# Side-chain changes in a minibinder against a firefly lipocalin-family protein

The target is a lipocalin/cytosolic fatty-acid binding domain-containing protein from the firefly Photinus pyralis.

Target sequence: MVQITGKYKLQKCENASEFTNAIGVPAHADKLSDPGLEVNVTLDGKVYTFDYGFTRFRVMLDQEWIEPLIACPVKLKNTAKLDGNTLTVSTTADDGRYGTRVYDFTQKGFVQTLTVMNVTAKRHFARVN

Starting design, a 94-residue minibinder: GLSKKEILIYLLKEAIKNAEDKEIFDIILKEIKKILKKEKLDKELVSNVAYFVFRIKDTADLSNPNLKEVLKIYWEKAKKSGYAKALISQIFMQ

Structure prediction before any mutation:
């Protein structure tokens, strides 16, 4: 079992422009691939926290959680599964849209595969510590 | 000079930088509100507002009445223009 907790830095992103354009947020392309992005991953019980500094994303294993959006009434239903060194977060919006975030961890870092509907991007993070 | 759209995008970026300074943030939001009321949404504006929301959701005072009004104006315009479905994309940046 690879140690998932620790600090990581974004190295590269594949398909950022096509992905962000296809999902309607082309202004996000350079932010999705920002090489300055760092994340600190911690674990408390069954909750992984991905801390980007300005925001935190909490991943709750073995349960469903609802994430409200502050700009609109759409609600997001999230579930997460850890299978070996692969963390999968599945998200369903109440307007029928679906996506996943898959984090494949190794001793050197992780590859995040982002999928929304039929469009995919990958982000490669390297372990800093 | 700068178009109203360009000014709006600039103000959104400045609001992100100042999200933790309640007085400065509120001043910027008032200007955003004035311009946003008059602007037609396009894909670029939708993207920039979605990014703004993503960046301030954990740092700003979400009870700020000007923020609530800006988000309400944005949502009403997004519904009318067909951009409502873009609003969830920011979570996939995490």
């Amino acid at each position: 079992m690879v140690q998932i907790t620790g600090k990581y830095k974004l190295q590269k992103c594949e398909n950022a422009s096509e992905f962000t354009n296809a999902i309607g947020v082309p202004a996000h392309a350079d932010k999705l691939s920002d090489p300055g992005l760092e994340v600190n991953v911690t674990l408390d019980g069954k909750v992984y926290t991905f801390d980007y500094g300005f925001t935190r994303f909490r991943v709750m294993l073995d349960q469903e959680w609802i994430e409200p959006l502050i700009a609109c009434p759409v609600k997001l239903k999230n579930t997460a599964k850890l299978d070996g060194n692969t963390l999968t977060v599945s998200t369903t919006a109440d307007d029928g849209r679906y996506g996943t975030r898959v984090y494949d961890f190794t001793q050197k870092g992780f590859v995040q595969t982002l999928t929304v509907m039929n469009v995919t991007a990958k982000r490669h993070f390297a372990r800093v510590n | 000079g700068l178009s109203k759209k360009e000014i709006l995008i600039y103000l959104l970026k400045e609001a992100i930088k100042n999200a933790e300074d309640k007085e400065i943030f509120d001043i910027i939001l008032k200007e955003i509100k004035k311009i946003l009321k008059k602007e037609k949404l396009d894909k670029e504006l939708v993207s920039n507002v979605a990014y703004f929301v993503f960046r301030i959701k954990d740092t700003a005072d979400l009870s700020n009445p000007n923020l609530k009004e800006v988000l309400k104006i944005y949502w009403e315009k997004a519904k009318k223009s067909g951009y409502a479905k873009a609003l969830i994309s920011q979570i996939f940046m995490q």

The site on the target combined short helices, strands bearing Arg101, Val116 and Arg123, and loops around His28, Phe54 and Ile70. The binder met it with helices 3, 4 and 5, the loop after helix 3, and its C-terminal residue. All structures and binding effects described here are model predictions, not experimental findings. Each variant was made from the best design so far, called the working design, and compared with it.

## Helix 5 against the target's strands and loops

The first change, I88L, fell in helix 5, where the binder's Ile88 packed against Leu69, Val74, Leu76 and Arg97 of the target. With the binder so modified, predicted affinity held steady. Leucine only grazed the target's Arg97 and Val116, while the binder's Gln90 picked up target Leu69 and its Phe92 picked up target Phe19. These gains may have offset the looser packing. Ile88 was kept.

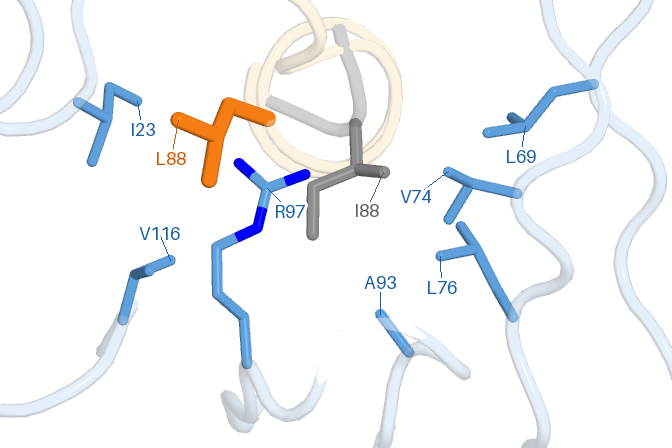
I88L, with the old side chain in gray, the new one in orange and target residues, including Leu69, Val74, Leu76 and Arg97, in blue. In every panel, a dashed line is a polar contact in that particular model; the discussion ignores those that don't recur across predictions.

I91W enlarged a binder residue one turn along, which touched the target's Glu67 and Leu76 and hydrogen-bonded through its backbone to Arg101. The predicted effect on binding was neutral. Tryptophan kept Leu76 and the backbone bond, and traded Glu67 for Leu69. There was apparently room for a large ring but no benefit from it, and the change was not adopted.

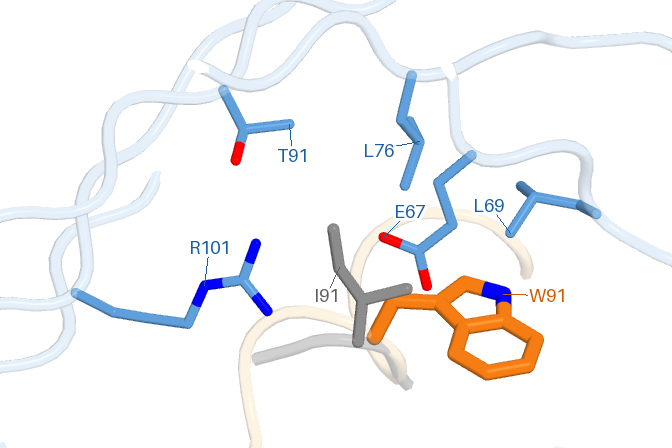
I91W with target residues Glu67, Leu69, Leu76 and Arg101.

The binder was next changed by L87Y, at a helix 5 leucine that packed only against the target's Cys72. What followed was an enhancement of predicted binding. Tyrosine kept that contact, extended to the target's Leu69, Val74 and Asp95, and hydrogen-bonded to Asp95. It probably suited this spot because its ring could cover nonpolar loop residues while its hydroxyl reached a carboxylate. L87Y entered the working design.

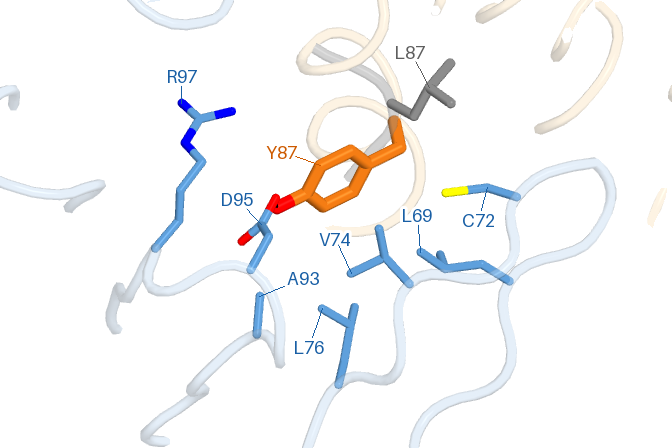
L87Y with target residues Leu69, Cys72, Val74 and Asp95.

## The face of helix 3

Variant R55I replaced a helix 3 arginine that lay against the target's Phe54. It showed a large loss in predicted affinity. Isoleucine still touched Phe54, but the binder's Thr59 no longer did, and its Gln94 lost a hydrogen bond to target Glu67. A long, charged side chain may lie across an aromatic ring better than a short, branched one, although the contacts hardly explained so large a loss. Arg55 stayed.

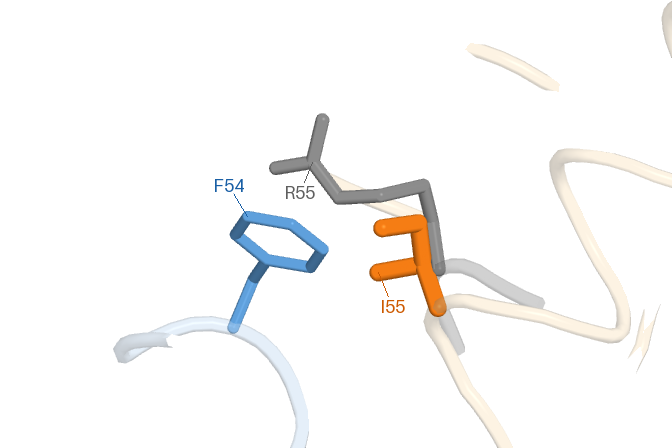
R55I with target residue Phe54.

V46I added a methyl group to a helix 3 valine that just brushed the target's Gly24. In its presence, modelled binding appeared unaffected. Isoleucine made no lasting contact with the target, which suggested that the position lay at the margin of the interface. The working design kept valine.

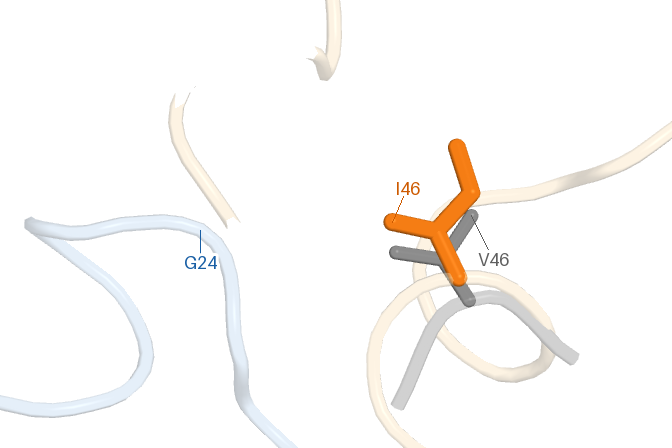
V46I with target residue Gly24.

## Nonpolar side chains of helices 4 and 5

I91V shortened the binder's Ile91, which by now packed against the target's Glu67, Leu76 and Arg101 and retained its backbone bond to Arg101. With this change, predicted affinity rose. Valine kept Glu67 and Leu76 but gave up Arg101. Over in helix 3, the binder's Ser47 gained hydrogen bonds to target His28 and the Val25 backbone, and its Asn48 came against His28.

Since tryptophan had been tolerated here, simple relief of crowding was an unlikely explanation. Valine may instead have let the whole binder settle a little differently. I91V joined L87Y in the working design.

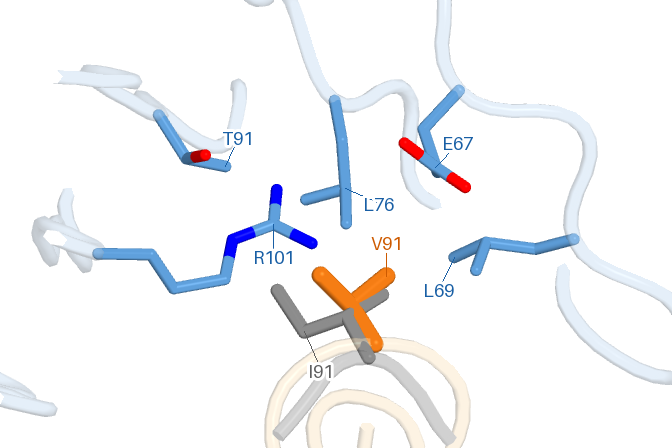
I91V with target residues Glu67, Leu76 and Arg101.

W75F reduced the ring of a helix 4 tryptophan that rested on the target's Cys72 and Pro73. The prediction for binding was strongly unfavorable. Phenylalanine reached Pro73 alone, so the broader indole was probably needed to span this stretch of loop. Trp75 was retained.

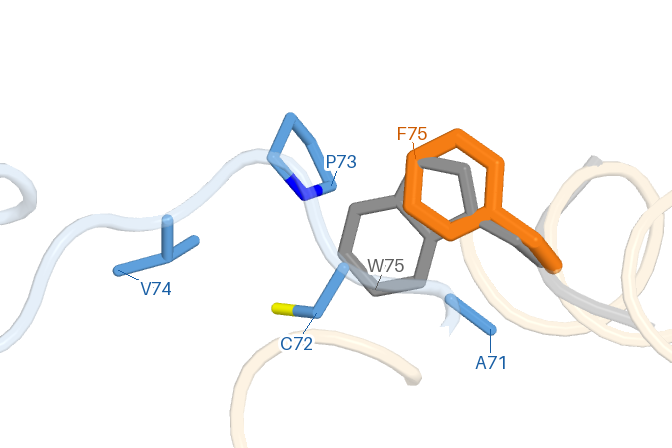
W75F with target residues Cys72 and Pro73.

In helix 5, F92L altered a phenylalanine enclosed by the target's Phe19, Ile23, Thr91, Gly99, Thr100, Arg101 and Val116. A severe impairment of predicted binding followed. Leucine packed only against Phe19, and a new bond from its backbone to target Arg123 did not compensate. The helix 3 contacts gained with I91V also disappeared. Leucine was probably too small and the wrong shape to fill the pocket, and the variant was set aside.

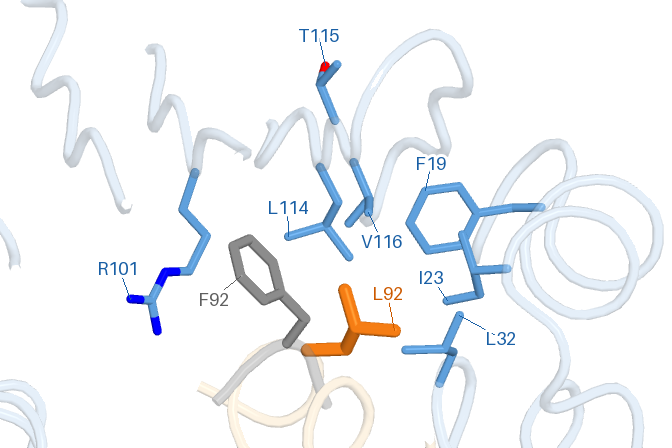
F92L with target residues Phe19, Ile23, Arg101 and Val116.

Variant L71V shortened a helix 4 leucine that touched the target's Ile70 and Ala71. Its computed affinity was far below that of the working design. Valine held Ile70 but lost Ala71, and the binder's Ser47 and Asn48 lost contacts with target His28, although new hydrogen bonds formed elsewhere. Shorter reach and valine's weaker preference for helices could both have contributed. Leu71 remained.

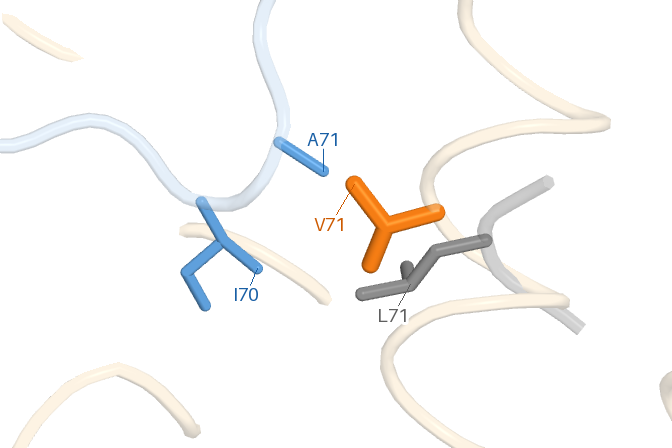
L71V with target residues Ile70 and Ala71.

## The C-terminus and the turn of helix before it

Q94H changed the binder's C-terminal residue, which packed against the target's Phe57 and hydrogen-bonded through its backbone to Tyr52, Gln112 and Arg123. With histidine present, modelled binding appeared diminished. The backbone bonds survived and the residue added packing against Tyr52, while the binder's Met93 lost target Val25. A rigid ring may have fitted less comfortably than an amide, but the contacts gave no clear cause. The change was dropped.

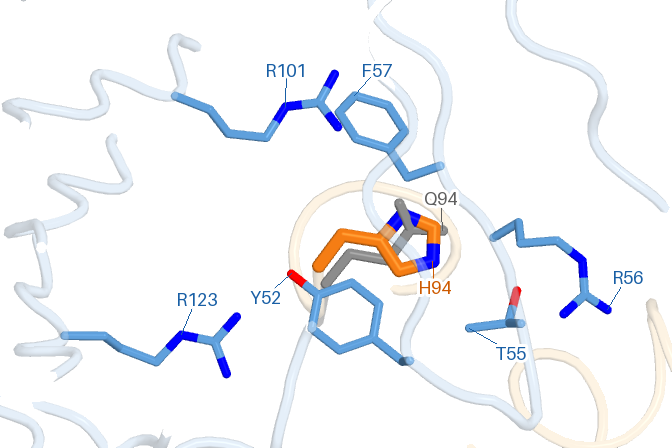
Q94H with target residues Tyr52, Phe57 and Arg123.

V91N put a polar amide in place of the binder's Val91, which lay against the target's Glu67 and Leu76. Predicted affinity fell sharply. Asparagine kept both contacts, hydrogen-bonded to Glu67 and restored the backbone bond to target Arg101, but the binder's Ser47 and Asn48 again lost contacts with His28. Valine, isoleucine and tryptophan were all largely nonpolar, so the new bonds may not have repaid the cost of burying an amide beside Leu76. Val91 was kept.

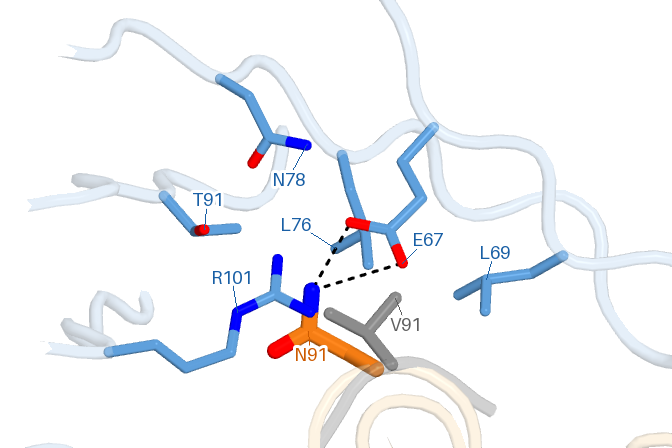
V91N with target residues Glu67, Leu76 and Arg101.

F92E introduced a negative charge where the binder's Phe92 filled the pocket between the target's Phe19, Ile23, Arg101 and Val116. The change was predicted to be highly unfavorable for binding. Glutamate touched only Val116 and formed no salt bridge with Arg101. Taken with F92L, this suggested that the pocket needed aromatic bulk, which neither a smaller nonpolar group nor a charge could supply. Phe92 stayed.

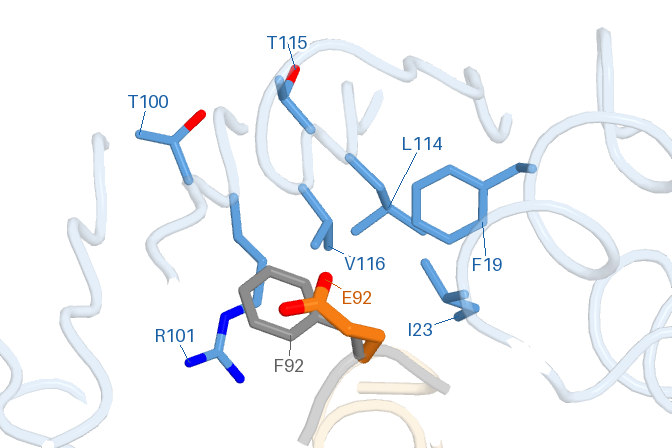
F92E with target residues Phe19, Ile23, Arg101 and Val116.

The binder was then changed by Q94N, which removed a methylene from the terminal glutamine lying against the target's Phe57. The result was an enhancement of computed binding. Asparagine kept the backbone bonds to the target's Tyr52, Gln112 and Arg123 and packed against both Tyr52 and Phe57, while the binder's Gln90 gained target Ile70. Histidine had also reached Tyr52, so that contact alone could not account for the gain. The compact amide may simply have fitted better, and Q94N was carried forward.

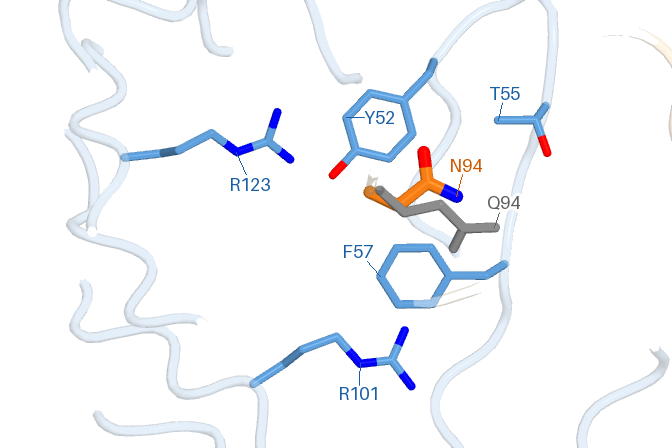
Q94N with target residues Tyr52, Phe57 and Arg123.

## Amide side chains across the interface

Variant Q90E placed a charge on a helix 5 glutamine that packed against the target's Leu69 and Ile70 and hydrogen-bonded to the Ile70 backbone. It suffered a large loss in predicted affinity. Glutamate bonded to the backbone of both Ile70 and Ala71 but no longer packed against Ile70, and the binder's Ser47 lost several contacts with the target's Val25 to His28 loop. Stripping water from a carboxylate beside nonpolar residues was a likely cost. Gln90 was retained.

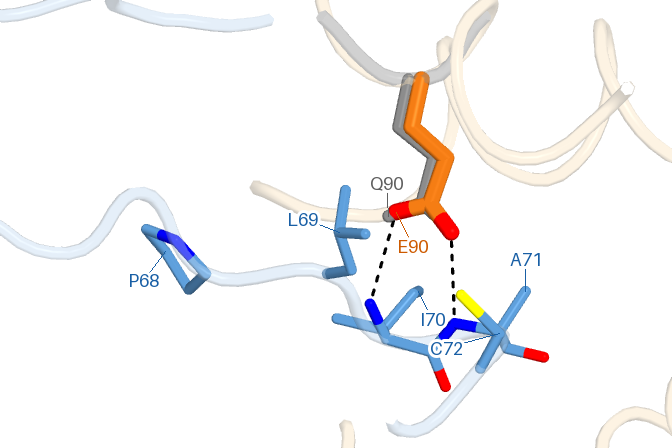
Q90E with target residues Leu69, Ile70 and Ala71.

N48H altered the helix 3 asparagine that rested against the target's His28. In its presence, modelled binding appeared greatly diminished. The new histidine left His28 and only skimmed Ala27, and the neighboring binder residue Ser47 lost both its hydrogen bond to His28 and its packing against Pro26. The larger ring probably disturbed the fit against this loop, and it was not adopted.

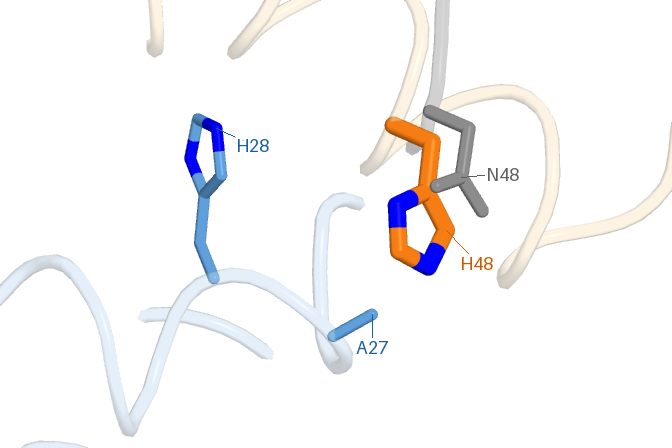
N48H with target residues Ala27 and His28.

N94L exchanged the binder's terminal asparagine, packed against the target's Tyr52 and Phe57, for a nonpolar residue of similar shape. With this modification, predicted affinity fell. Leucine preserved that packing and the backbone bonds and added target Thr55, but the binder's Phe92 lost target Ile23 and its Met93 lost Val25. Because every residue tried here made the same backbone bonds, asparagine's advantage probably came from being both small and polar. Asn94 was kept.

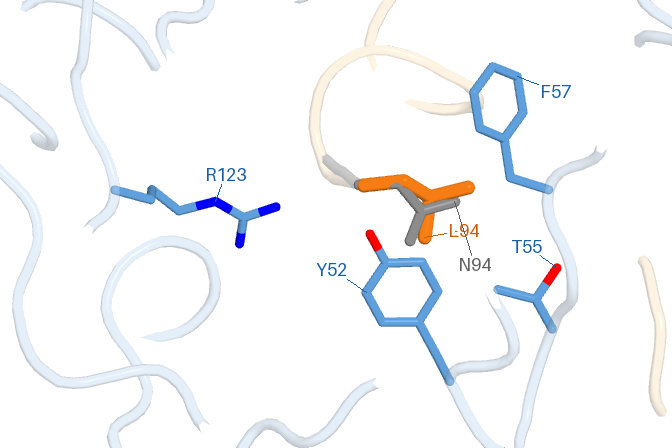
N94L with target residues Tyr52, Thr55 and Phe57.

## What the target asked of a binder

The best design overall was L87Y/I91V/Q94N. It was predicted to bind far better than the starting design, and its interface was modelled with confidence.

Final sequence: GLSKKEILIYLLKEAIKNAEDKEIFDIILKEIKKILKKEKLDKELVSNVAYFVFRIKDTADLSNPNLKEVLKIYWEKAKKSGYAKAYISQVFMN

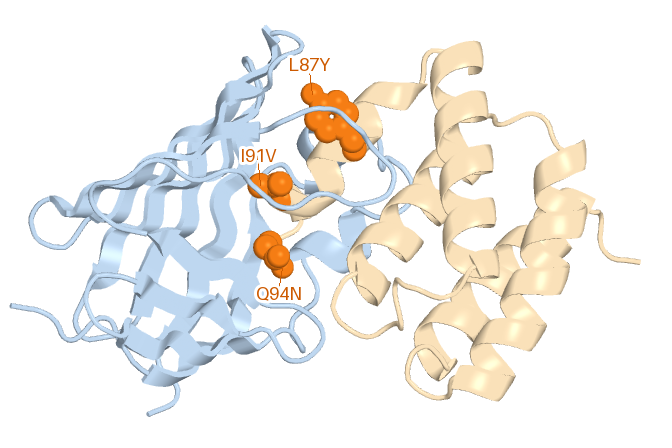
The whole final complex, with the target in pale blue, the binder in pale orange and the side chains that differ from the start as orange spheres.

The predictions favored an interface carried by helix 5, with phenylalanine at binder position 92 filling the pocket beside target Phe19, and tyrosine at 87 joining nonpolar packing to a hydrogen bond with target Asp95. They preferred a small nonpolar residue at binder position 91, a neutral amide at 90 and a short amide at 94, whose backbone engaged the target's Tyr52, Gln112 and Arg123. In support, they favored the binder's Leu71 and Trp75 along the target's Ile70 to Pro73 loop, its Arg55 against target Phe54, and its Asn48 against target His28. Binder positions 46 and 88 tolerated conservative changes.

The predictions argued against shrinking the binder's side chains at 55, 71, 75 or 92, and against a negative charge at 90 or 92, asparagine at 91, histidine at 48 or 94, and leucine at 94. Added hydrogen bonds did not by themselves improve predicted binding, and many of the largest losses coincided with a loosening of the binder's Ser47 from target His28, even when the change lay in another helix.